The starting design is a 124-residue nanobody modelled against a YcfA family protein. Structures and outcomes alike are computed, so every comparison reflects a predicted interface and none a measured affinity.

Target sequence: MGKYEKLLFQILRGSSDANISFSDLVKLLSHFGFEMRVKGSHHIFRKDGVEERPNLQKEGSKAKPYQVKQVRNLILKYKLGDEE

Starting nanobody: QVQLQESGGGLVQAGDSLRLSCAASGRTDDIFLMGWFRQAPGKEREFVAGISVSDGSTHYADFVKGRFTISRDNVKNTVYLQMNSLKPEDTAVYYCAAYVKDYYGGLDWISMYWGQGTQVTVSS

A model of the two together, with the target as the first chain:
């Protein structure tokens, strides 16, 4: 829990997008309730109520800044999580 | 379920101060992070400040530059945003948010709750 709290603040601030672990970003999406499928190198995410379908391609250990921004925008745009 | 109620917004002049309040009610025991976000017309919602419930640490967006201070009342489940040296670019709707850990179906989940927002308008 504390690891993902620190990651969440790091993503929300937006000043270290180049230094986010790809695997941590994927795990954070799972904690927000996204379902994941893997097609080749692509990790494709889907969640009911979220129109966007993030497509994250792993290239080394770090996420690309645009991938981090994509996740940040989803966190800020939608009520993510199981609250129904 | 968590309910969040913001207050303290208003119309002020550049250089003025405001203090925003956010009271959390309902099932507040599992809140692990509370924070303030803002959204100006035509712009994306952006992080302003956050406070960890577990260790009290505070985090600020770079644009804050020491002008705002987030704090938490340990007794009342209330967070505050003290906003000093306000500028016209601080004009926005300010939202309180709470992040809650849930355990369901054998999995750990993060749920996010938003308040309704309070308008801050800073005239030059």
């Amino acid at each position: 829990m504390g690891k993902y709290e620190k990651l969440l603040f790091q993503i929300l601030r937006g000043s270290s997008d180049a230094n986010i672990s790809f695997s941590d970003l994927v795990k954070l999406l799972s904690h927000f309730g996204f379902e994941m499928r893997v097609k080749g190198s692509h990790h494709i995410f889907r969640k009911d109520g979220v129109e966007e379908r993030p497509n994250l391609q792993k290239e080394g250990s770090k996420a690309k800044p645009y991938q981090v921004k994509q996740v940040r925008n989803l966190i800020l745009k939608y009520k993510l999580g199981d609250e129904e | 379920q968590v309910q969040l109620q913001e207050s303290g917004g208003g119309l002020v002049q550049a250089g003025d101060s405001l203090r925003l309040s956010c009271a959390a009610s309902g099932r507040t025991d599992d809140i692990f992070l509370m924070g303030w976000f803002r959204q100006a017309p035509g712009k994306e919602r952006e992080f302003v400040a956050g406070i960890s419930v577990s260790d009290g640490s505070t985090h600020y967006a770079d644009f804050v530059k020491g002008r705002f201070t987030i704090s938490r009342d340990n007794v009342k489940n209330t967070v505050y945003l003290q906003m000093n040296s306000l500028k016209p670019e601080d004009t926005a709707v300010y939202y309180c948010a709470a992040y809650v850990k849930d355990y369901y179906g054998g999995l750990d989940w993060i749920s996010m709750y938003w308040g309704q927002g309070t308008q801050v308008t800073v005239s030059s």

Numbering is sequential along each chain, without an antibody scheme. The nanobody covers a largely hydrophobic, helical surface. CDR1 and CDR2 meet target Glu5, Leu8 and Phe9, while framework residues Phe37, Phe47 and Trp114 lie over target Phe9, Leu12, Arg13, Leu76 and Lys79. CDR3 reaches target Leu8, Phe32 and Ile75 and hydrogen-bonds through its backbone to target His31.

Each variant mutates the reference, the best design so far. Residues belong to the binder unless identified as the target's.

## Variant 1

H59M, K101Y and Y104N together reduce predicted binding. In the reference, His59 of CDR2 rests against target Phe9, while in CDR3 Lys101 grazes target Met1 and Tyr104 has no steady partner. The variant cannot be placed reliably, so its contacts offer no explanation.

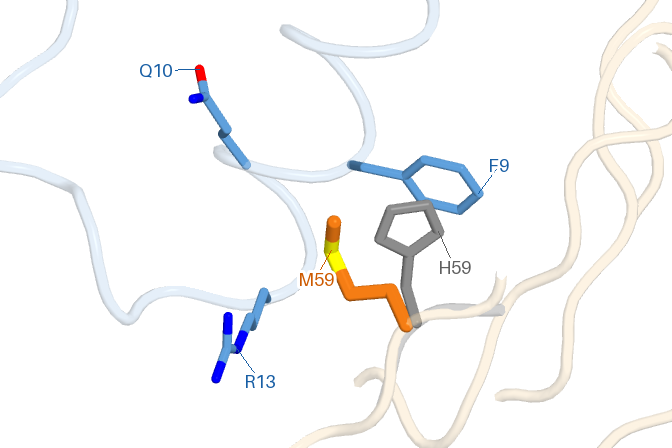
H59M near target Phe9, Gln10 and Arg13, with the old side chain gray, the new one orange and target residues blue. Here and below, any dashes link polar atoms that lie close in one sampled model; the text goes by what most predictions agree on, which may be fewer bonds.

## Variant 2

With M112L in CDR3, predicted binding is unchanged. Methionine lies against target Ile75, whereas the shorter, branched leucine only brushes it and its neighbours. Tyr99 gains contact with target Leu12, perhaps compensating.

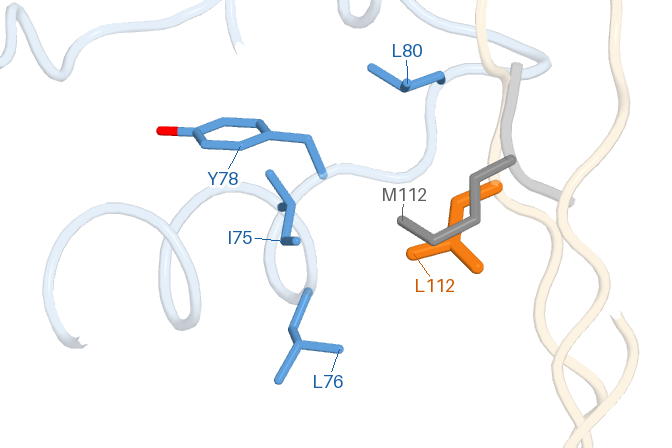
M112L with target Ile75, Leu76, Tyr78 and Leu80.

## Variant 3

K101W makes the modelled interaction much stronger. Lysine hardly reaches target Met1, but tryptophan settles against target Tyr4 and His31, and Asp55 gains a hydrogen bond to the target's Met1 backbone. The broad indole probably bridges aromatic side chains that lysine left uncovered. This variant becomes the reference.

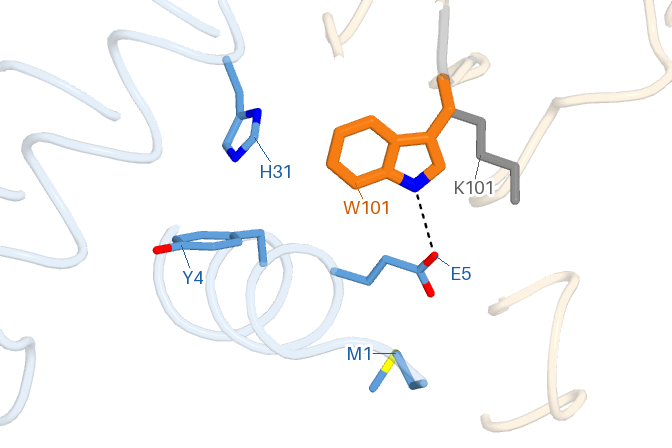
K101W with target Met1, Tyr4, Glu5 and His31.

## Variant 4

S52A in CDR2 leaves predicted binding about the same. In the current reference, serine only skims target Met1, Glu5 and Phe9, so losing its hydroxyl appears to cost little. Alanine sits closer to target Met1 and Phe9, but is not retained.

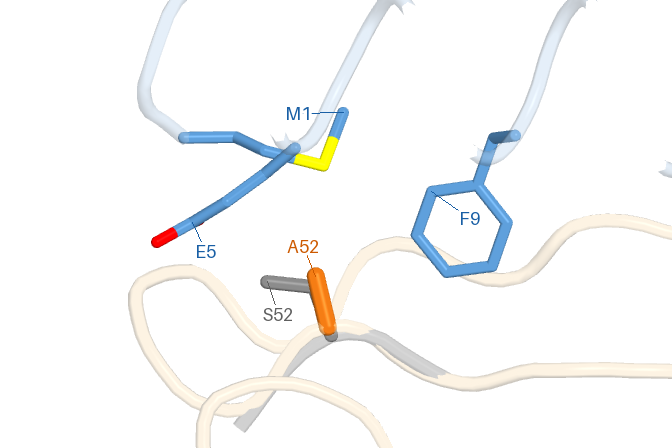
S52A with target Met1, Glu5 and Phe9.

## Variant 5

Predicted binding improves with D29E, L33I and Y99F. In CDR1, residue 29 stays clear of the target, while Ile33 adds target Glu5 to leucine's partners, target Leu8 and Phe9. In CDR3, Phe99 keeps target Leu8 and Phe32 and gains target Ile75, and Met112 now reaches target Phe32.

Removing a hydroxyl plausibly suits this nonpolar patch, although no mutation is isolated. All three carry forward.

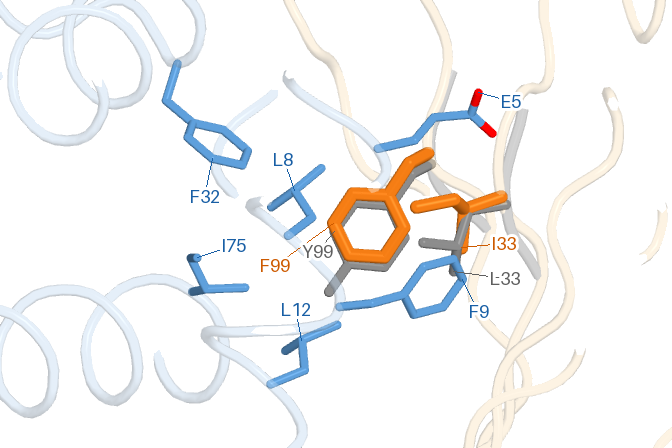
Y99F and L33I with target Glu5, Leu8, Phe9, Leu12, Phe32 and Ile75.

## Variant 6

F32Y, H59Y and M112L sharply reduce predicted binding. The tyrosines preserve the earlier contacts, Tyr32 with target Glu5 and Leu8 and Tyr59 with target Phe9. Leu112, however, loses methionine's hold on target Phe32 and Ile75. Ile33 also releases target Leu8, and Asp55 releases target Met1.

Looser packing may outweigh gains elsewhere, including a hydrogen bond from Glu44 to target Asn73. M112L was neutral earlier, so it cannot simply be blamed.

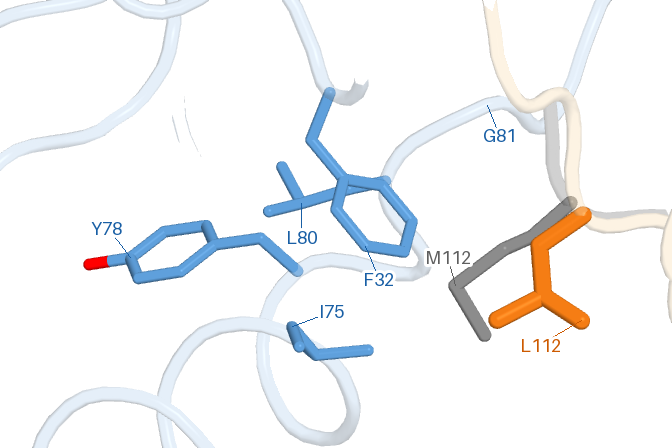
M112L with target Phe32, Ile75, Tyr78, Leu80 and Gly81.

## Variant 7

The CDR3 mutations D108E, I110L and S111R have no clear effect on predicted binding. Backbone hydrogen bonds from positions 108 and 110 to target His31 survive, and Leu110 adds contact with target Leu8. Where serine scarcely met the target, Arg111 forms a salt bridge with target Glu83 but also approaches target Lys47, so attraction and repulsion may cancel.

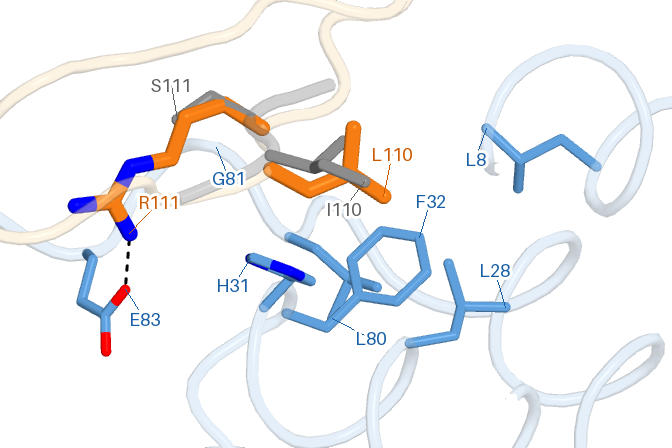
I110L and S111R with target Leu8, Leu28, His31, Phe32, Leu80, Gly81 and Glu83.

## Variant 8

F99H and S111E make the modelled interaction far weaker. No dependable pose emerges, leaving only inference. Polar histidine may be a poor substitute for phenylalanine among target Leu8, Phe32 and Ile75, and glutamate adds negative charge where serine grazed target Gly81, beside the acidic tail.

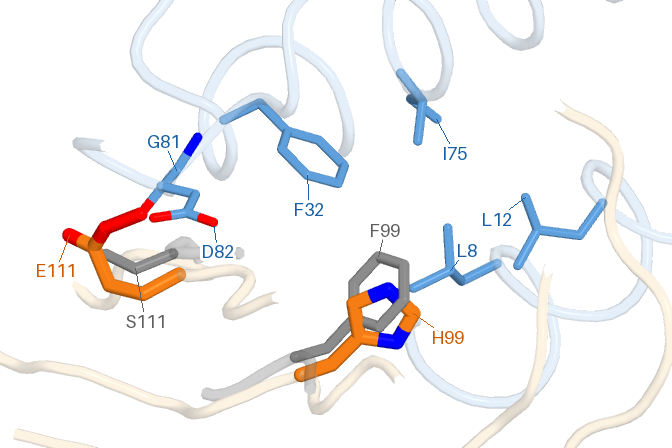
F99H and S111E with target Leu8, Leu12, Phe32, Ile75, Gly81 and Asp82.

## Variant 9

Predicted binding falls steeply with G50Y, D55Y and H59W, all in CDR2. Previously, Gly50 and His59 faced target Phe9, and Asp55 hydrogen-bonded to the target's Met1 backbone. Large rings could crowd this area, particularly in place of glycine, but the variant's position is too uncertain to tell.

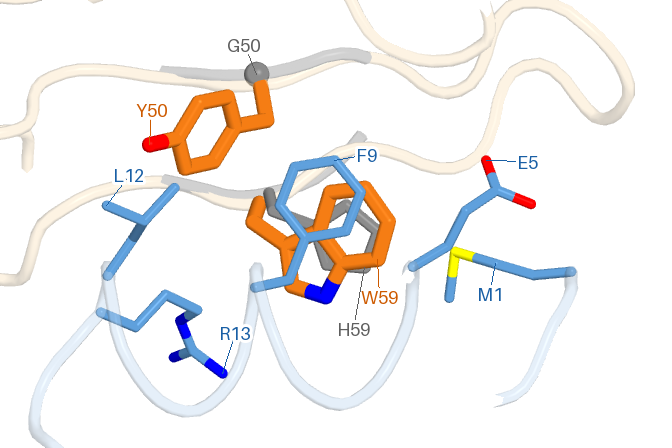
H59W and G50Y, laid onto the earlier design's pose, with target Met1, Glu5, Phe9, Leu12 and Arg13.

## Variant 10

F32Y, S54T and M112K weaken the modelled interaction. Tyr32 keeps target Glu5 but loses target Leu8, while Thr54 preserves serine's hydrogen bond to target Glu5. Lys112 bonds to the backbone of target Ile75, Tyr78 and Lys79, but gives up target Phe32. Asp55 again leaves target Met1. The new polar contacts apparently fail to repay the losses.

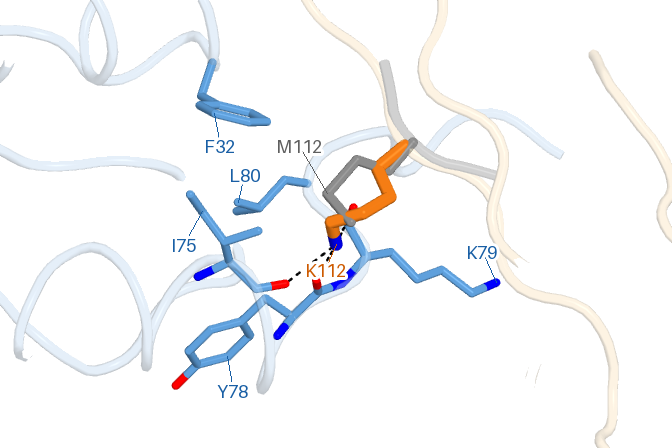
M112K with target Phe32, Ile75, Tyr78, Lys79 and Leu80.

## Variant 11

With I33S, S57T and Y113L, predicted binding is greatly reduced. Ser33 hydrogen-bonds to target Glu5 and still meets target Phe9, but loses target Leu8. Thr57 moves closer to target Met1, and position 113 remains peripheral. Phe99 trades target Ile75 for target Leu12, and Met112 loses target Phe32, suggesting a disturbed hydrophobic core.

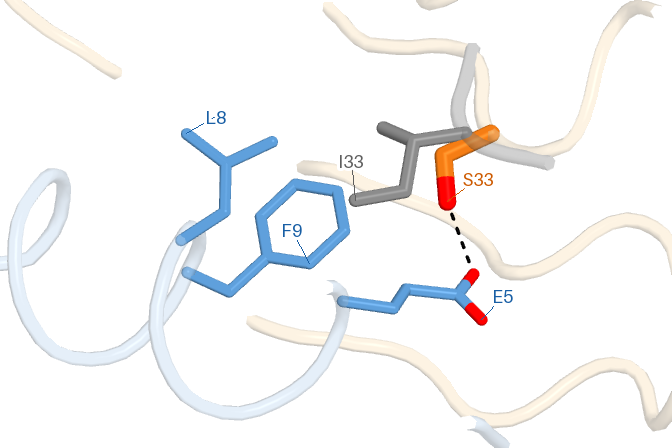
I33S with target Glu5, Leu8 and Phe9.

## Variant 12

I33P alone reduces predicted binding. Proline retains target Phe9 but not target Glu5 or Leu8, and Asp55 loses its bond to the target's Met1 backbone. The compact ring probably covers too little of the helix and may also constrain CDR1.

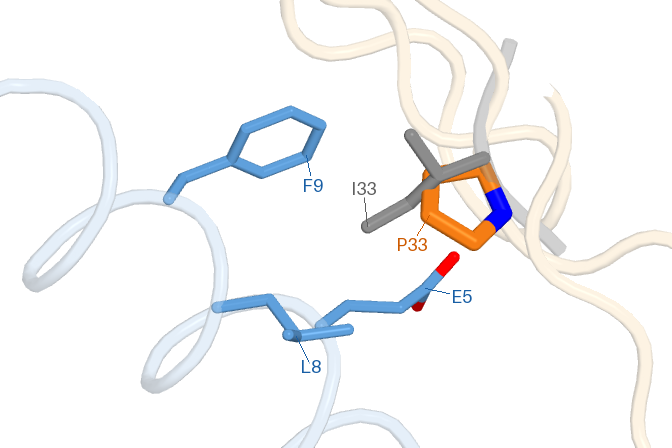
I33P with target Glu5, Leu8 and Phe9.

## Variant 13

D102Y and W109R in CDR3 strengthen the modelled interaction. Asp102 had no steady partner, whereas tyrosine lies against target Glu83. Arg109 exchanges tryptophan's contact with target Gly33 for a salt bridge to target Asp82. Phe32 and Trp101 take over from Asp55 at target Met1.

Removing a negative charge and adding a positive one should both suit the acidic tail, though their contributions are not separated. The pair joins the reference.

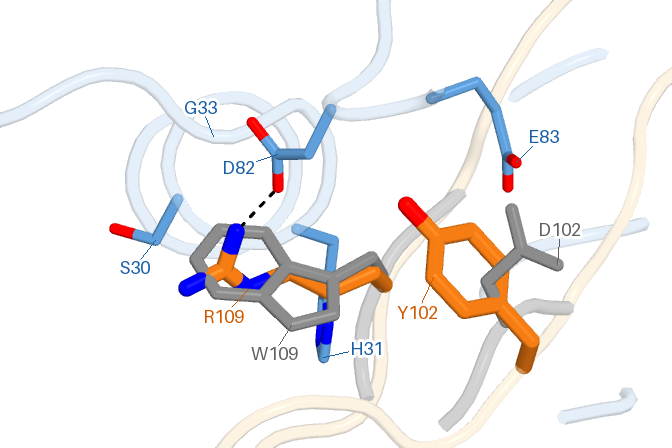
W109R and D102Y with target Ser30, His31, Gly33, Asp82 and Glu83.

## Variant 14

A large drop in predicted binding follows I33V, F99S and R109Y. Val33 falls short of target Leu8. Ser99 barely reaches that residue and abandons target Leu12, Phe32 and Ile75, probably leaving a cavity. Tyr109 touches target Gly33 but cannot maintain the salt bridge to target Asp82. Any of these losses could contribute.

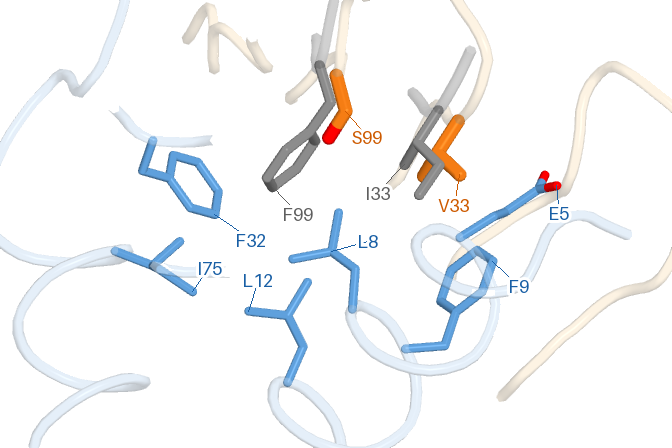
I33V and F99S with target Glu5, Leu8, Phe9, Leu12, Phe32 and Ile75.

## Variant 15

Y104R leaves predicted binding essentially unchanged. Arginine replaces an unengaged tyrosine and pairs with target Glu84, while Trp114 loses target Lys79. A salt bridge to the last, presumably mobile, residue of the chain may be worth little.

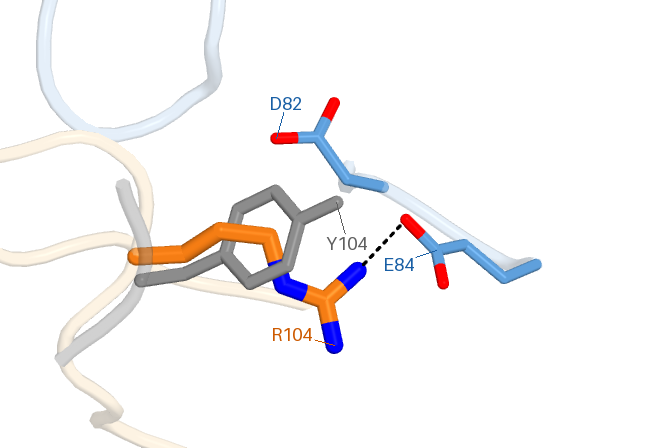
Y104R with target Asp82 and Glu84.

## Variant 16

The modelled interaction holds steady with D108P. Proline keeps the backbone hydrogen bond to target His31, consistent with the carbonyl doing the bonding, and both Pro108 and Arg109 now lean against that histidine. Phe32 and Trp101 lose target Met1, possibly offsetting the gain.

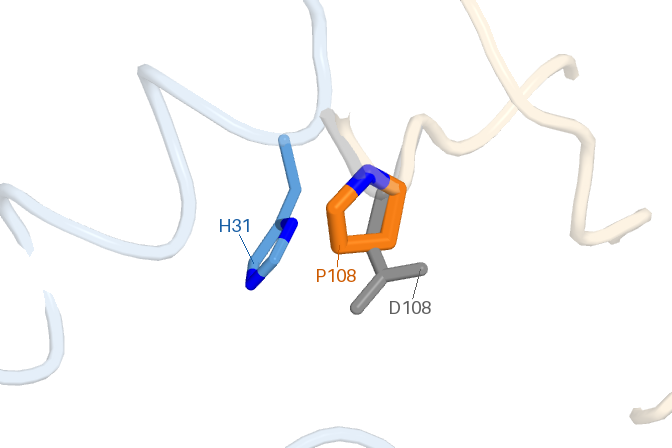
D108P with target His31.

## Variant 17

Combining S52A, Y104R and D108P improves predicted binding. Ala52 gives up the hydrogen bond that serine makes to target Glu5 in this reference, but nestles against target Met1 and Glu5. The Val53 and Ser54 backbones now bond to that glutamate. Previously unengaged, position 104 forms a salt bridge with target Asp82, and Pro108 again adds contact with target His31.

Each mutation was neutral alone, S52A on an earlier reference, so small gains may be accumulating or reinforcing one another. All three are kept.

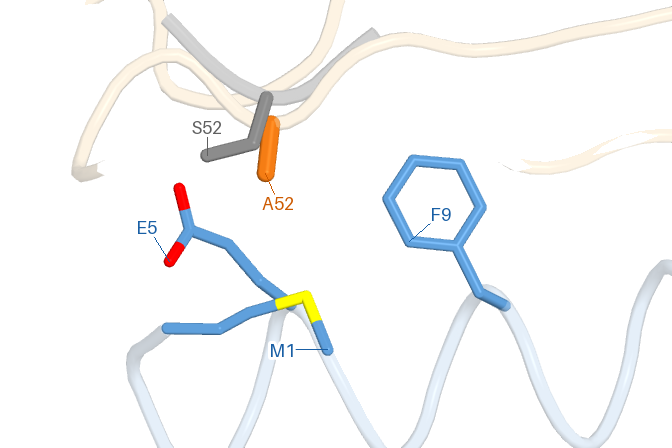
S52A with target Met1, Glu5 and Phe9.

## Variant 18

Y102M, R109P and I110Q leave the modelled interaction much weaker. Met102 loses tyrosine's hydrogen bonds to target Asp82, and Pro109 loses both the salt bridge there and contact with target His31. Gln110 still touches target His31 and Phe32, but its backbone hydrogen bond disappears. CDR2 also loosens from target Glu5, so the effect seems to spread beyond CDR3.

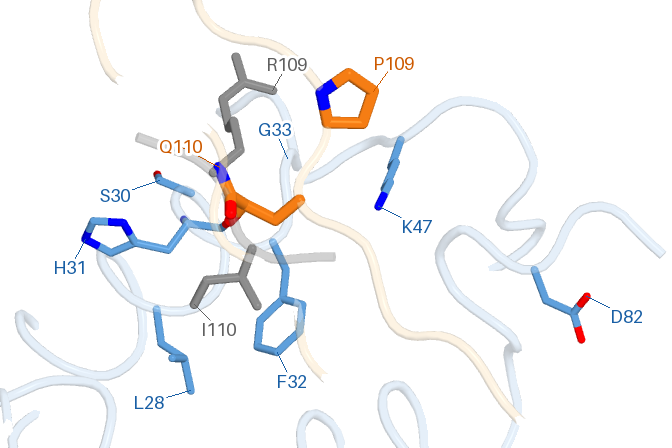
I110Q and R109P with target Leu28, Ser30, His31, Phe32, Gly33, Lys47 and Asp82.

## Final design

Variant 17 is the best overall, with a confidently modelled interface and far stronger predicted binding than the start. It carries D29E, L33I, S52A, Y99F, K101W, D102Y, Y104R, D108P and W109R.

Final sequence: QVQLQESGGGLVQAGDSLRLSCAASGRTEDIFIMGWFRQAPGKEREFVAGIAVSDGSTHYADFVKGRFTISRDNVKNTVYLQMNSLKPEDTAVYYCAAFVWYYRGGLPRISMYWGQGTQVTVSS

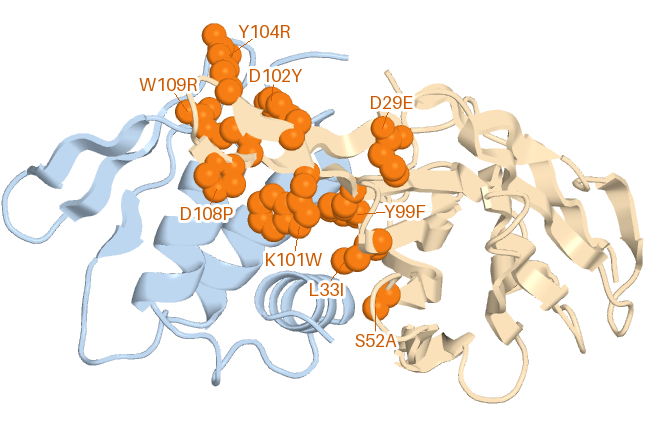
The final complex, with the target pale blue, the binder pale orange and side chains that differ from the start as orange spheres.

The predictions favor close hydrophobic coverage of target Leu8, Phe9, Leu12, Phe32, Ile75 and Leu76, supplied by Phe32, Ile33, Phe37, Phe47, Phe99, Ile110 and Met112. A large aromatic at 101, spanning target Tyr4 and His31, gives the clearest individual gain.

Around this core, they favor a small residue at 52, CDR2 hydrogen bonds to target Glu5, and intact backbone bonds from 108 and 110 to target His31. Tyr102, Arg104 and Arg109 offer hydrogen-bond donors and positive charge to target Asp82.

They disfavor proline at 33 and, on evidence from combined mutations only, smaller or polar residues at 33 and 99, tyrosine at 32, added bulk in CDR2, and loss of the contacts with target His31 and Asp82. An extra peripheral salt bridge alone does not ensure stronger predicted binding.